How can a binder cover nonpolar groups when charged side chains lie all around them? This site on L-dopachrome isomerase from Physalacriaceae mixes both, and a charge stripped of water is costly unless it finds a partner.

Target sequence: MPTLEIKTNAPIADVNAFASQFSQEAARILEKPEAVFSILVTPVPTMLFAGTPDPTFSMSVTCLDTLSPEKNIVYSKELFAFVEKSLGIMNNRGYITFLDPGRPNLGLHSTTFASMFGDS

The starting binder is a nanobody (VHH): QWQLVESGGGLVQAGGSLRLSCTASGFTSPIEAMGWYRQTAGNEREWVALIFSKGLALYADSVKGRFTISRDNAKNTVYLQMNSLKPEDTAVYYCTALAKDDDGFEKLYWGQGTPVTVSS

In silico complex, binder last:
């Protein structure tokens, strides 16, 4: 049940089109139905990376029961490739955070995933 | 060995109805969600509908109001009732299940596909 957020100072001509592309690409990369994704795109007027205001981004990937050190290397490669293709930002100008919050710490339908499926 | 066994595909006139079913068996972890994807010739697979084990149902915009997904938890069976069918609904329909694999990671499992043809 992934949530992906990207913040960037790079120009985005059509934010809704970018969000749709991001949603489809995230579903492909994480190998999950697009229906379970929450996608946030936040244009930000001021960002620094390595002390400079050149185009950069910050991305977070929050996902249950999917992440591992080995799998995150693949996800990182694929997500950075998408950012470079879509926003023109090189792979050395942003961080991607991977977080599994645990089933008790993620809510849906006025309850938690632990309550719905058990805490594995 | 896990199985997803689909049935109910076929040929139907535009405006008609079909009901697809899919029965899951042999899964070692509880199935968290079941659903349907479809693939038209020359295109990538697209999600159609998803139902969580607790009953929340989600639909792609293109099928809302025409398709209904339902689940019989006792039988591990999902149904897709497709009404008001259009030629654009012609595709191979794939049953899917979302469950943990043997390493504890959430994985999307795929059936063999069942062809649906909607003639004008």
């Amino acid at each position: 049940m992934p949530t992906l957020e990207i913040k960037t100072n790079a120009p985005i001509a059509d934010v809704n089109a970018f969000a749709s592309q991001f949603s489809q690409e995230a579903a492909r990369i994480l190998e999950k139905p697009e229906a379970v994704f929450s996608i946030l795109v936040t244009p930000v007027p001021t960002m620094l990376f390595a002390g400079t205001p050149d185009p950069t981004f910050s991305m977070s990937v929050t996902c249950l029961d999917t992440l591992s050190p080995e799998k995150n290397i693949v996800y990182s490669k694929e997500l950075f490739a998408f950012v470079e293709k879509s926003l023109g930002i090189m792979n050395n100008r942003g961080y991607i955070t991977f977080l599994d919050p645990g089933r008790p710490n993620l809510g849906l339908h006025s309850t938690t995933f632990a309550s719905m499926f058990g805490d594995s | 060995q896990w199985q997803l066994v689909e049935s109910g595909g076929g040929l139907v006139q535009a405006g008609g109805s079909l009901r697809l079913s899919c029965t899951a068996s042999g899964f070692t972890s509880p199935i968290e969600a079941m659903g349907w994807y479809r693939q038209t010739a020359g295109n990538e697979r697209e999600w159609v509908a998803l139902i969580f084990s607790k009953g929340l149902a989600l639909y792609a915009d293109s099928v809302k109001g025409r398709f209904t997904i339902s689940r019989d938890n006792a039988k591990n069976t999902v149904y897709l009732q497709m009404n008001s069918l259009k030629p654009e609904d012609t595709a191979v329909y794939y049953c899917t299940a979302l469950a943990k694999d043997d390493d504890g990671f959430e994985k999307l499992y795929w059936g063999q596909g069942t062809p649906v043809t909607v003639s004008s």

Numbering runs sequentially along each chain rather than by an antibody scheme, and every mutation is in the binder. All structures and binding outcomes here are computed, not measured.

## Step 1: S53→V + F105→K

S53 in CDR2 grazes target F117, and F105 in CDR3 rests on target T66 and S68. True or false: these mutations cost predicted binding?

True, and the starting design remains the current lead. The variant has no reliable pose. Lysine may suit that uncharged patch poorly, but either mutation could be responsible.

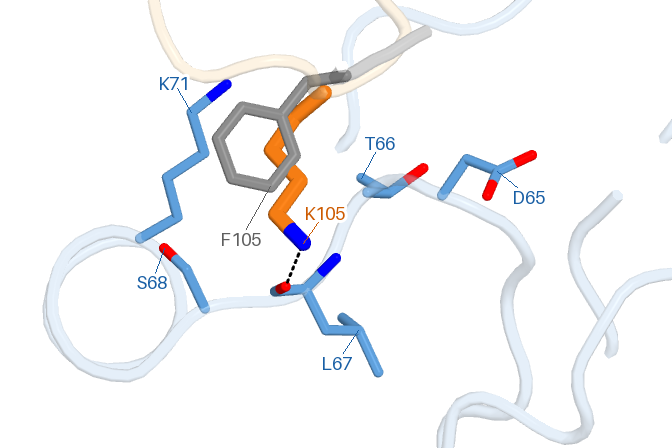
F105→K near target D65, T66, S68 and K71, with the old side chain gray, the new one orange and target residues blue. Only one of the repeated predictions is pictured each time, with dashes for its possible hydrogen bonds; a bond that most other predictions lack is treated as absent in the text.

## Step 2: F52→D + F105→D

F52 in CDR2 lies against target M1, L108 and F117, and F105 against target T66 and S68. Tighter or looser binding?

Looser, the prediction says, with no trustworthy pose. Replacing two contacting rings with small acids probably sacrifices nonpolar burial, though their shares cannot be separated.

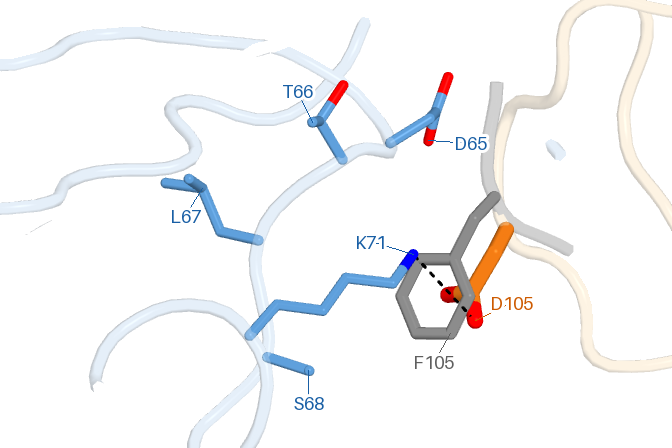
F105→D near target D65, T66, S68 and K71.

## Step 3: K100→V + F105→Y

K100 in CDR3 forms a salt bridge with target D65 and a hydrogen bond with target S120, but sits near the target's positive R103. F105 covers target T66 and S68. Which binds more tightly, variant or current lead?

Neither; they are predicted to be about equivalent, so the lead stays. V100 touches target D65, and Y105 keeps the ring's contacts. Losing attraction and repulsion together may roughly cancel.

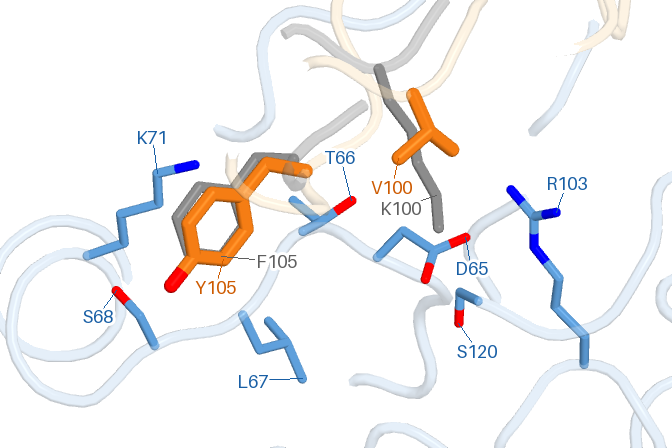
K100→V + F105→Y near target D65, T66, S68, R103 and S120.

## Step 4: L50→Y

L50 in CDR2 only just reaches target P33, A35 and V36. Imagine tyrosine there: how would affinity compare?

Predicted affinity is far higher, and this becomes the current lead. Y50 settles against target P33 and A35, probably filling space that leucine leaves open. Elsewhere, binder Y37 and L108 gain hydrogen bonds to the backbone of target E34 and E31 respectively, and binder E106 gains a salt bridge with target R103.

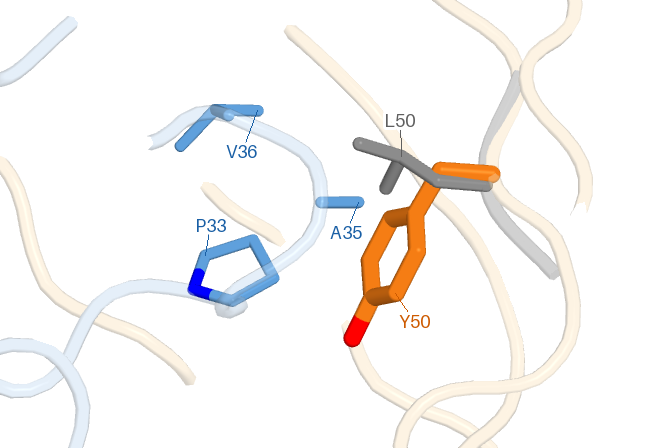
L50→Y near target P33, A35 and V36.

## Step 5: G104→H + F105→L

In CDR3, G104 brushes target D65, while F105 now meets target T66, S68 and K71. Do these mutations leave affinity unchanged?

No, predicted affinity rises, and both are carried forward. H104 still only brushes D65, and L105 keeps just T66. Binder L108 gains contact with target E31, while binder Y50 and F52 lose some packing. The loop may sit more comfortably, but neither mutation can claim the credit alone.

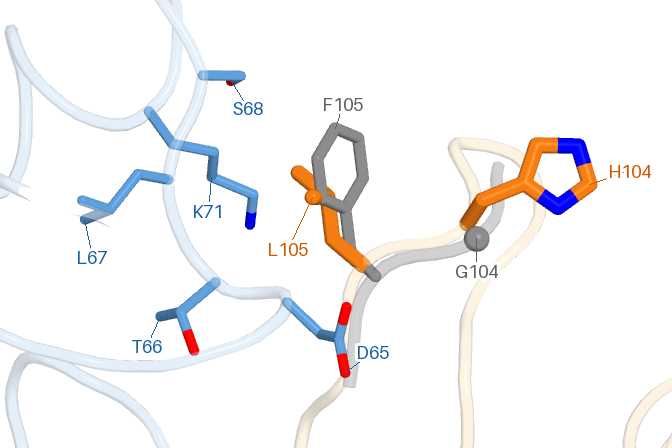
G104→H + F105→L near target D65, T66, S68 and K71.

## Step 6: S53→M + L105→M

S53 skims target F117, and L105 leans on target T66. Can you tell whether this variant binds less or more avidly?

Far less avidly, by prediction. M53 still only skims F117, while M105 reaches target T66, L67 and K71. Binder E32 also comes near the like-charged target D65. That repulsion, or the cost of ordering flexible methionines, may outweigh the added contact.

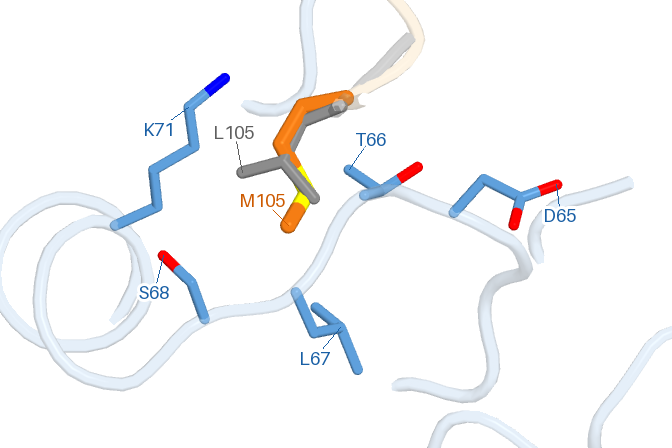
L105→M near target T66, L67 and K71.

## Step 7: P30→K + L56→P

P30 in CDR1 has no lasting target contact, and L56 in CDR2 rests on target H109. True or false: this pair costs binding?

False; predicted binding improves, and both mutations join the current lead. K30 has no steady partner, P56 lightly touches H109, and binder L105 gains target K71. These contacts explain little, though removing one proline and adding another may reshape the loops favorably.

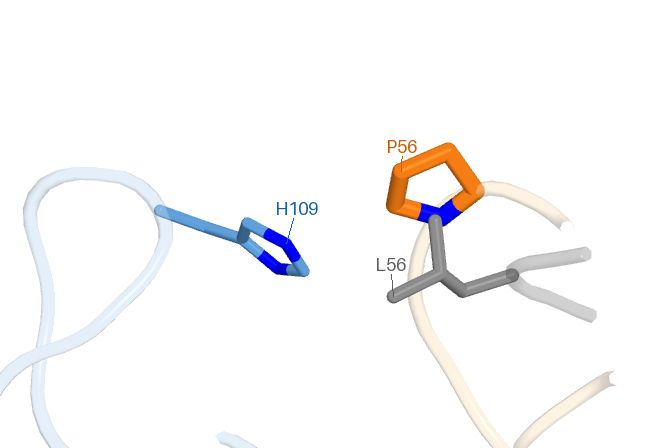
L56→P near target H109.

## Step 8: E32→K + K107→N

E32 in CDR1 lies at the edge of target R103 and F117, and K107 in CDR3 forms a salt bridge with target E31. Tighter or looser?

Much looser in the model. The binder's new K32 pairs with target D65 and touches target M1 and F117, but approaches the positive target R103. N107 loses the bridge to E31, and binder E106 loses its bridge to R103. Disrupted charge pairing is the likely cause.

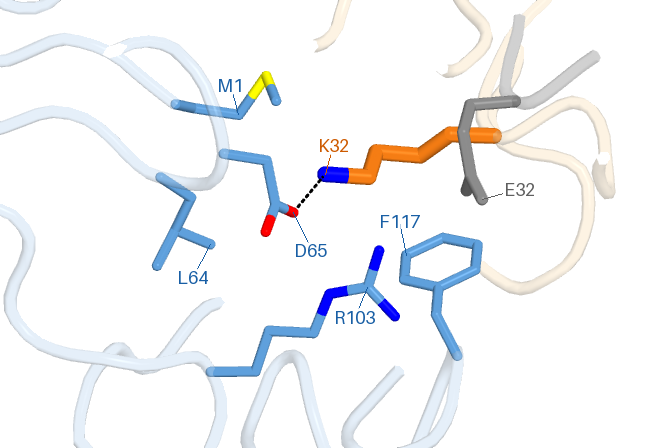
E32→K near target M1, D65, R103 and F117.

## Step 9: F52→L + E106→D

F52 covers target M1 and V36, and E106 in CDR3 forms salt bridges with target K32 and R103. Which binds more tightly, variant or current lead?

The current lead, by a wide predicted margin. L52 keeps only M1. D106 retains the backbone hydrogen bonds with target K32 and D65 but loses both bridges. The smaller side chains probably fall short of their partners, and a bridge regained between binder K100 and target D65 does not compensate.

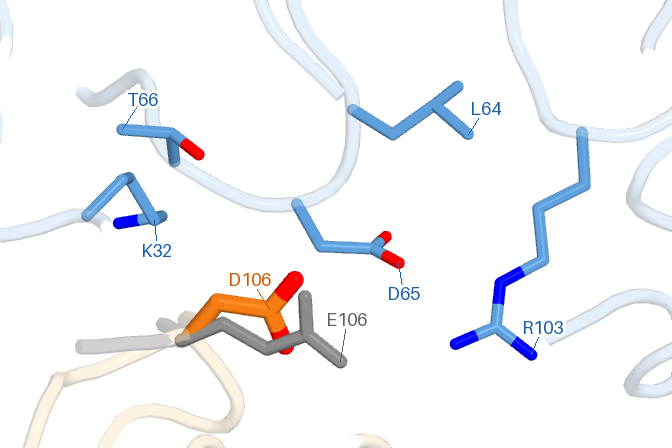
E106→D near target K32, D65 and R103.

## Step 10: K54→Y + L108→Y

K54 in CDR2 lies along target M116 and F117. Binder L108 in CDR3 nestles against target E31, K32 and P33, with a backbone hydrogen bond to E31. Imagine both as tyrosine: how would affinity compare?

Predicted affinity is far lower, and no dependable pose emerges. One or both rings may be too bulky for these positions.

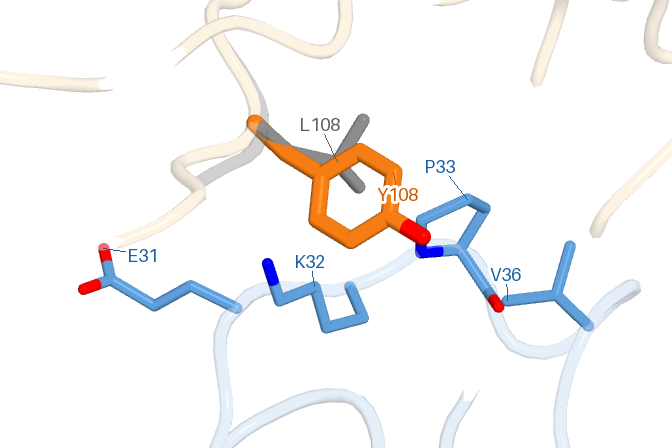
L108→Y, laid onto the earlier design's pose, near target E31, K32, P33 and V36.

## Step 11: K54→R

K54 contacts target M116 and F117. Does arginine, with the same charge, leave affinity intact?

No, predicted affinity drops. R54 makes a hydrogen bond to the backbone of M116 and touches F117, but no longer packs against M116. Lysine's slender chain may fit this nonpolar surface better than a broad guanidinium group.

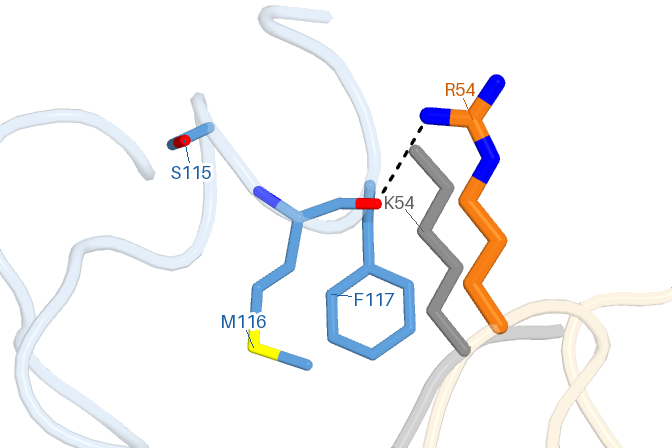
K54→R near target S115, M116 and F117.

## Step 12: L108→I

Binder L108 sits against target E31, K32 and P33. Would you say its isomer makes the nanobody bind less or more avidly?

Far less avidly, as computed. I108 keeps the same partners and backbone hydrogen bond, although binder K107 stops packing against target E31. The contacts hardly explain so large a loss; branching next to the backbone may strain this stretch.

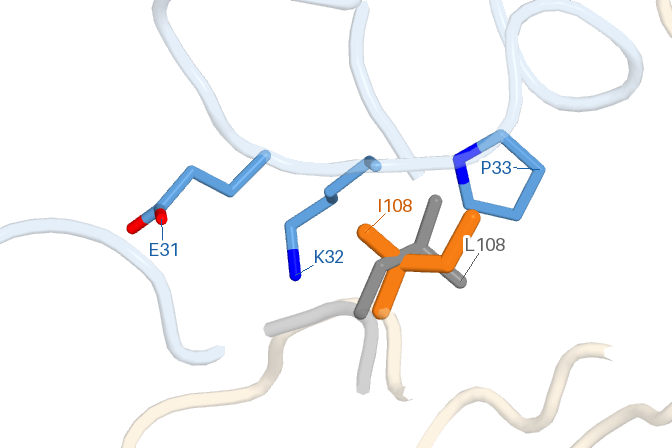
L108→I near target E31, K32 and P33.

## Step 13: K100→T

In the current lead, K100's only notable target neighbor is the like-charged R103. True or false: threonine costs binding?

True, the predicted loss is large, and the variant cannot be placed reliably. The contacts offer no explanation. Valine is tolerated here alongside F105→Y in step 3, so the loss may reflect threonine's polar hydroxyl or the changed surroundings.

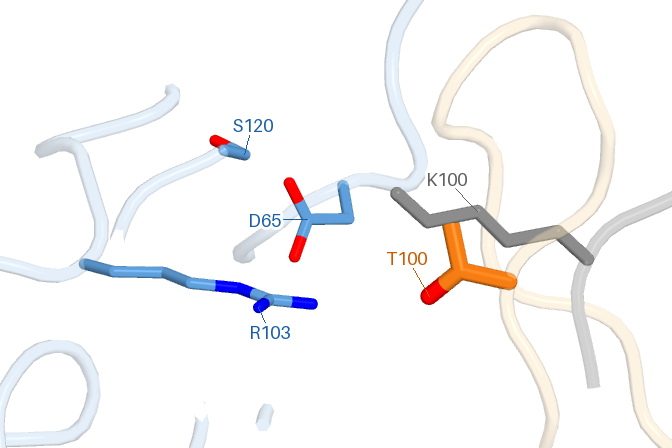
K100→T near target D65, R103 and S120.

## Step 14: E32→D + S53→L

E32 makes glancing contact with target R103 and F117, as S53 does with F117. Tighter or looser?

Much looser, by prediction. D32 bridges to R103 and both new residues press on F117, yet binder E106 loses its bridge to target K32, and binder K107 and L108 lose packing against target E31. Gains in CDR1 and CDR2 may come at the expense of CDR3's fit.

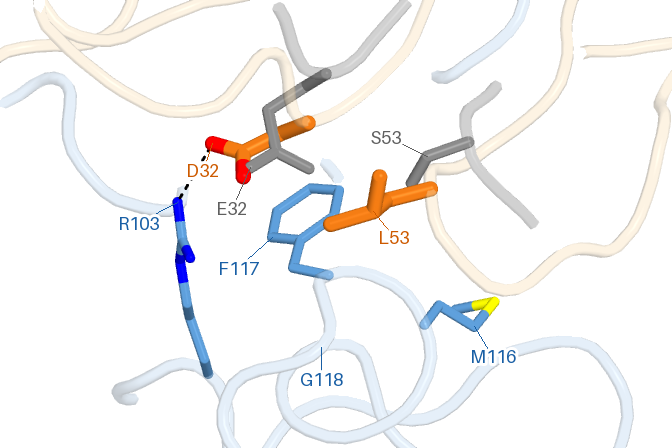
E32→D + S53→L near target R103, M116 and F117.

## Step 15: K54→I

K54 spans the nonpolar target M116 and F117. Compare the isoleucine variant with the current lead: which binds more tightly?

The current lead is predicted to. I54 holds only M116, and binder L108 loses packing against target E31. As with arginine, only one of the two packing partners remains, suggesting that reach and shape matter more than greasiness alone.

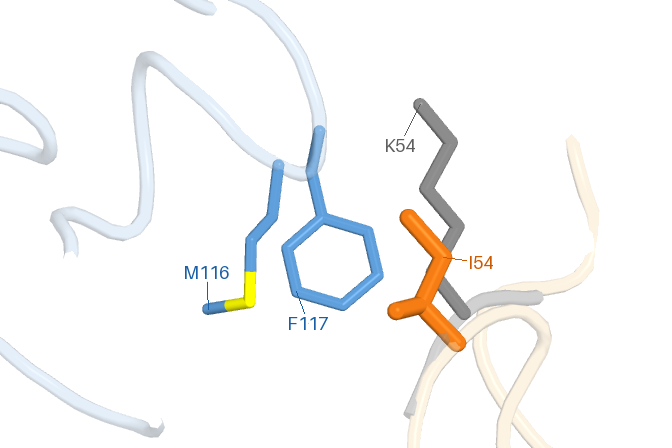
K54→I near target M116 and F117.

## Step 16: S29→G

S29 in CDR1 makes no persistent contact with the target. Imagine removing its side chain: how would affinity compare?

Predicted affinity is higher, and the variant becomes the current lead. G29 has no steady contact either, so any effect is presumably indirect. Glycine may allow CDR1 a backbone shape that serine disfavors.

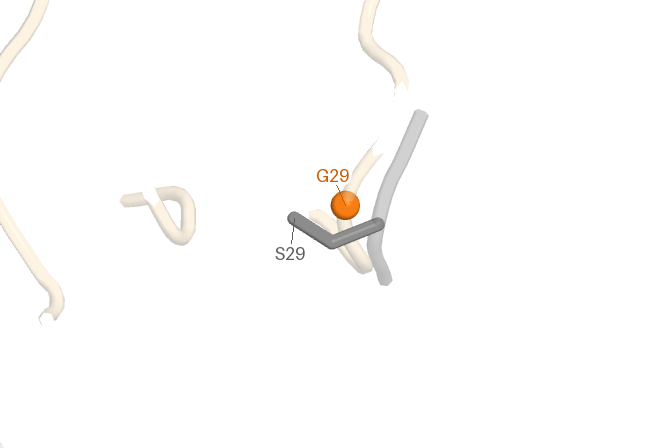
S29→G, with no target residue close enough to be drawn.

## Step 17: P56→H

P56 now rests against target H109. Does histidine leave affinity intact?

No, modelled affinity falls sharply, with no convincing pose. Leucine is accommodated here in earlier designs, so proline is not the only option. Histidine's polar ring may fit poorly beside H109, and the loop also loses proline's stiffness.

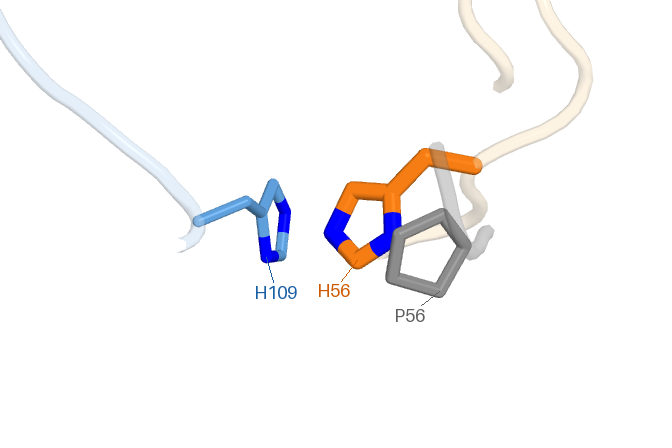
P56→H near target H109.

## Step 18: L105→F + E106→L

L105 touches target D65, T66 and K71, while E106 bridges target K32 and R103. Do you expect this variant to bind less or more avidly?

Far less avidly, the prediction indicates, and its pose is uncertain. Earlier designs tolerate F105, so suspicion falls on L106, which cannot form salt bridges, although this pair does not isolate it.

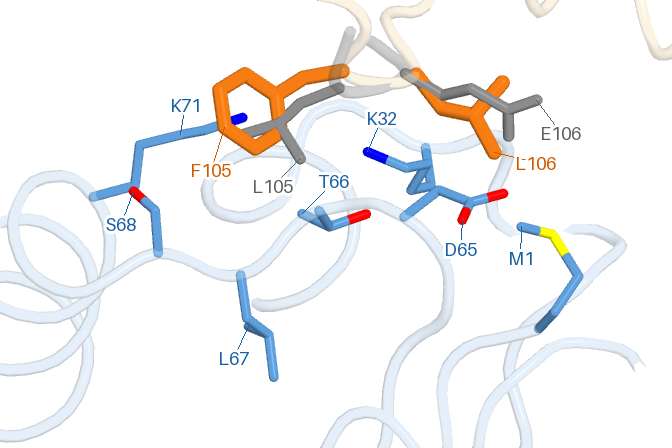
L105→F + E106→L near target M1, K32, D65, T66 and K71.

## Step 19: E32→D + F52→L

E32 now forms a salt bridge with target R103, and F52 covers target M1, V36 and F117. True or false: these smaller side chains cost binding?

True, predicted binding weakens, and the current lead stands. D32 keeps the bridge, but L52 merely grazes M1 and F117. Salt bridges from binder D101 to target K71 and from binder K107 to target E31 also disappear. Lost aromatic packing is a plausible cause, though D32 may contribute.

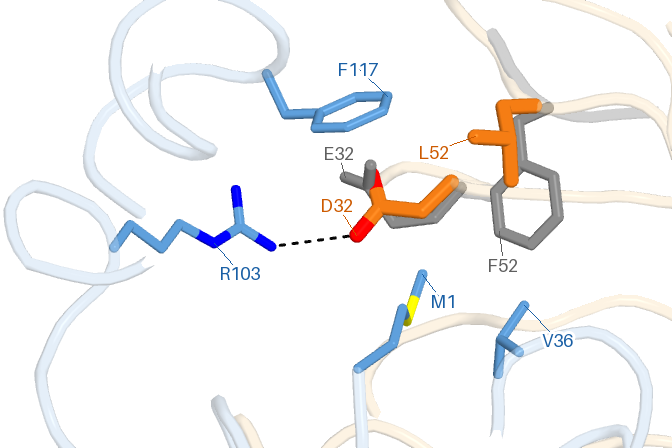
E32→D + F52→L near target M1, V36, R103 and F117.

## The resulting design

The best design overall comes from step 16 and carries S29→G + P30→K + L50→Y + L56→P + G104→H + F105→L. It is predicted to bind far better than the starting nanobody, with a confidently modelled interface.

Final sequence: QWQLVESGGGLVQAGGSLRLSCTASGFTGKIEAMGWYRQTAGNEREWVAYIFSKGPALYADSVKGRFTISRDNAKNTVYLQMNSLKPEDTAVYYCTALAKDDDHLEKLYWGQGTPVTVSS

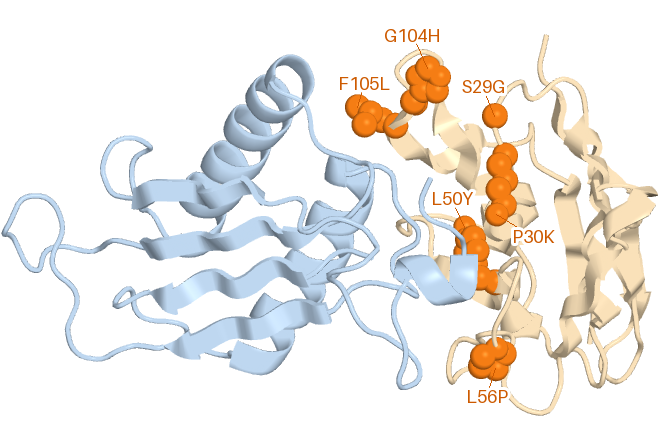
The whole final complex, with the target pale blue, the binder pale orange and the side chains that differ from the start as orange spheres.

The predictions favor aromatic and aliphatic side chains over the target's nonpolar patches. Binder Y50, the largest gain from a single mutation, covers target P33, with binder W47, L58 and L98 completing the packing around target P33 and A35. Binder F52 spans target M1, V36 and F117. Lysine is the best residue tried at binder position 54, against target M116, and binder P56 sits against target H109.

In CDR3, they favor matched charges and precise shapes. Binder E106 reaches target K32 and R103, binder K107 pairs with target E31, and binder D101 pairs with target K71. Leucine at 108 lies along target E31 to P33, and leucine at 105 meets target T66. In CDR1, they favor an acid at 32 facing target R103, and glycine at 29 despite its lack of contact.

They disfavor isoleucine at binder position 108, threonine at 100, histidine at 56, and arginine or isoleucine at 54. On the weaker evidence of paired mutations, they also disfavor removing the ring at 52, enlarging 53, placing a charge at 105, reversing the charge at 32, and shortening or neutralizing 106. Extra contacts are no sure route to better predicted binding, especially when existing CDR3 contacts are lost along the way.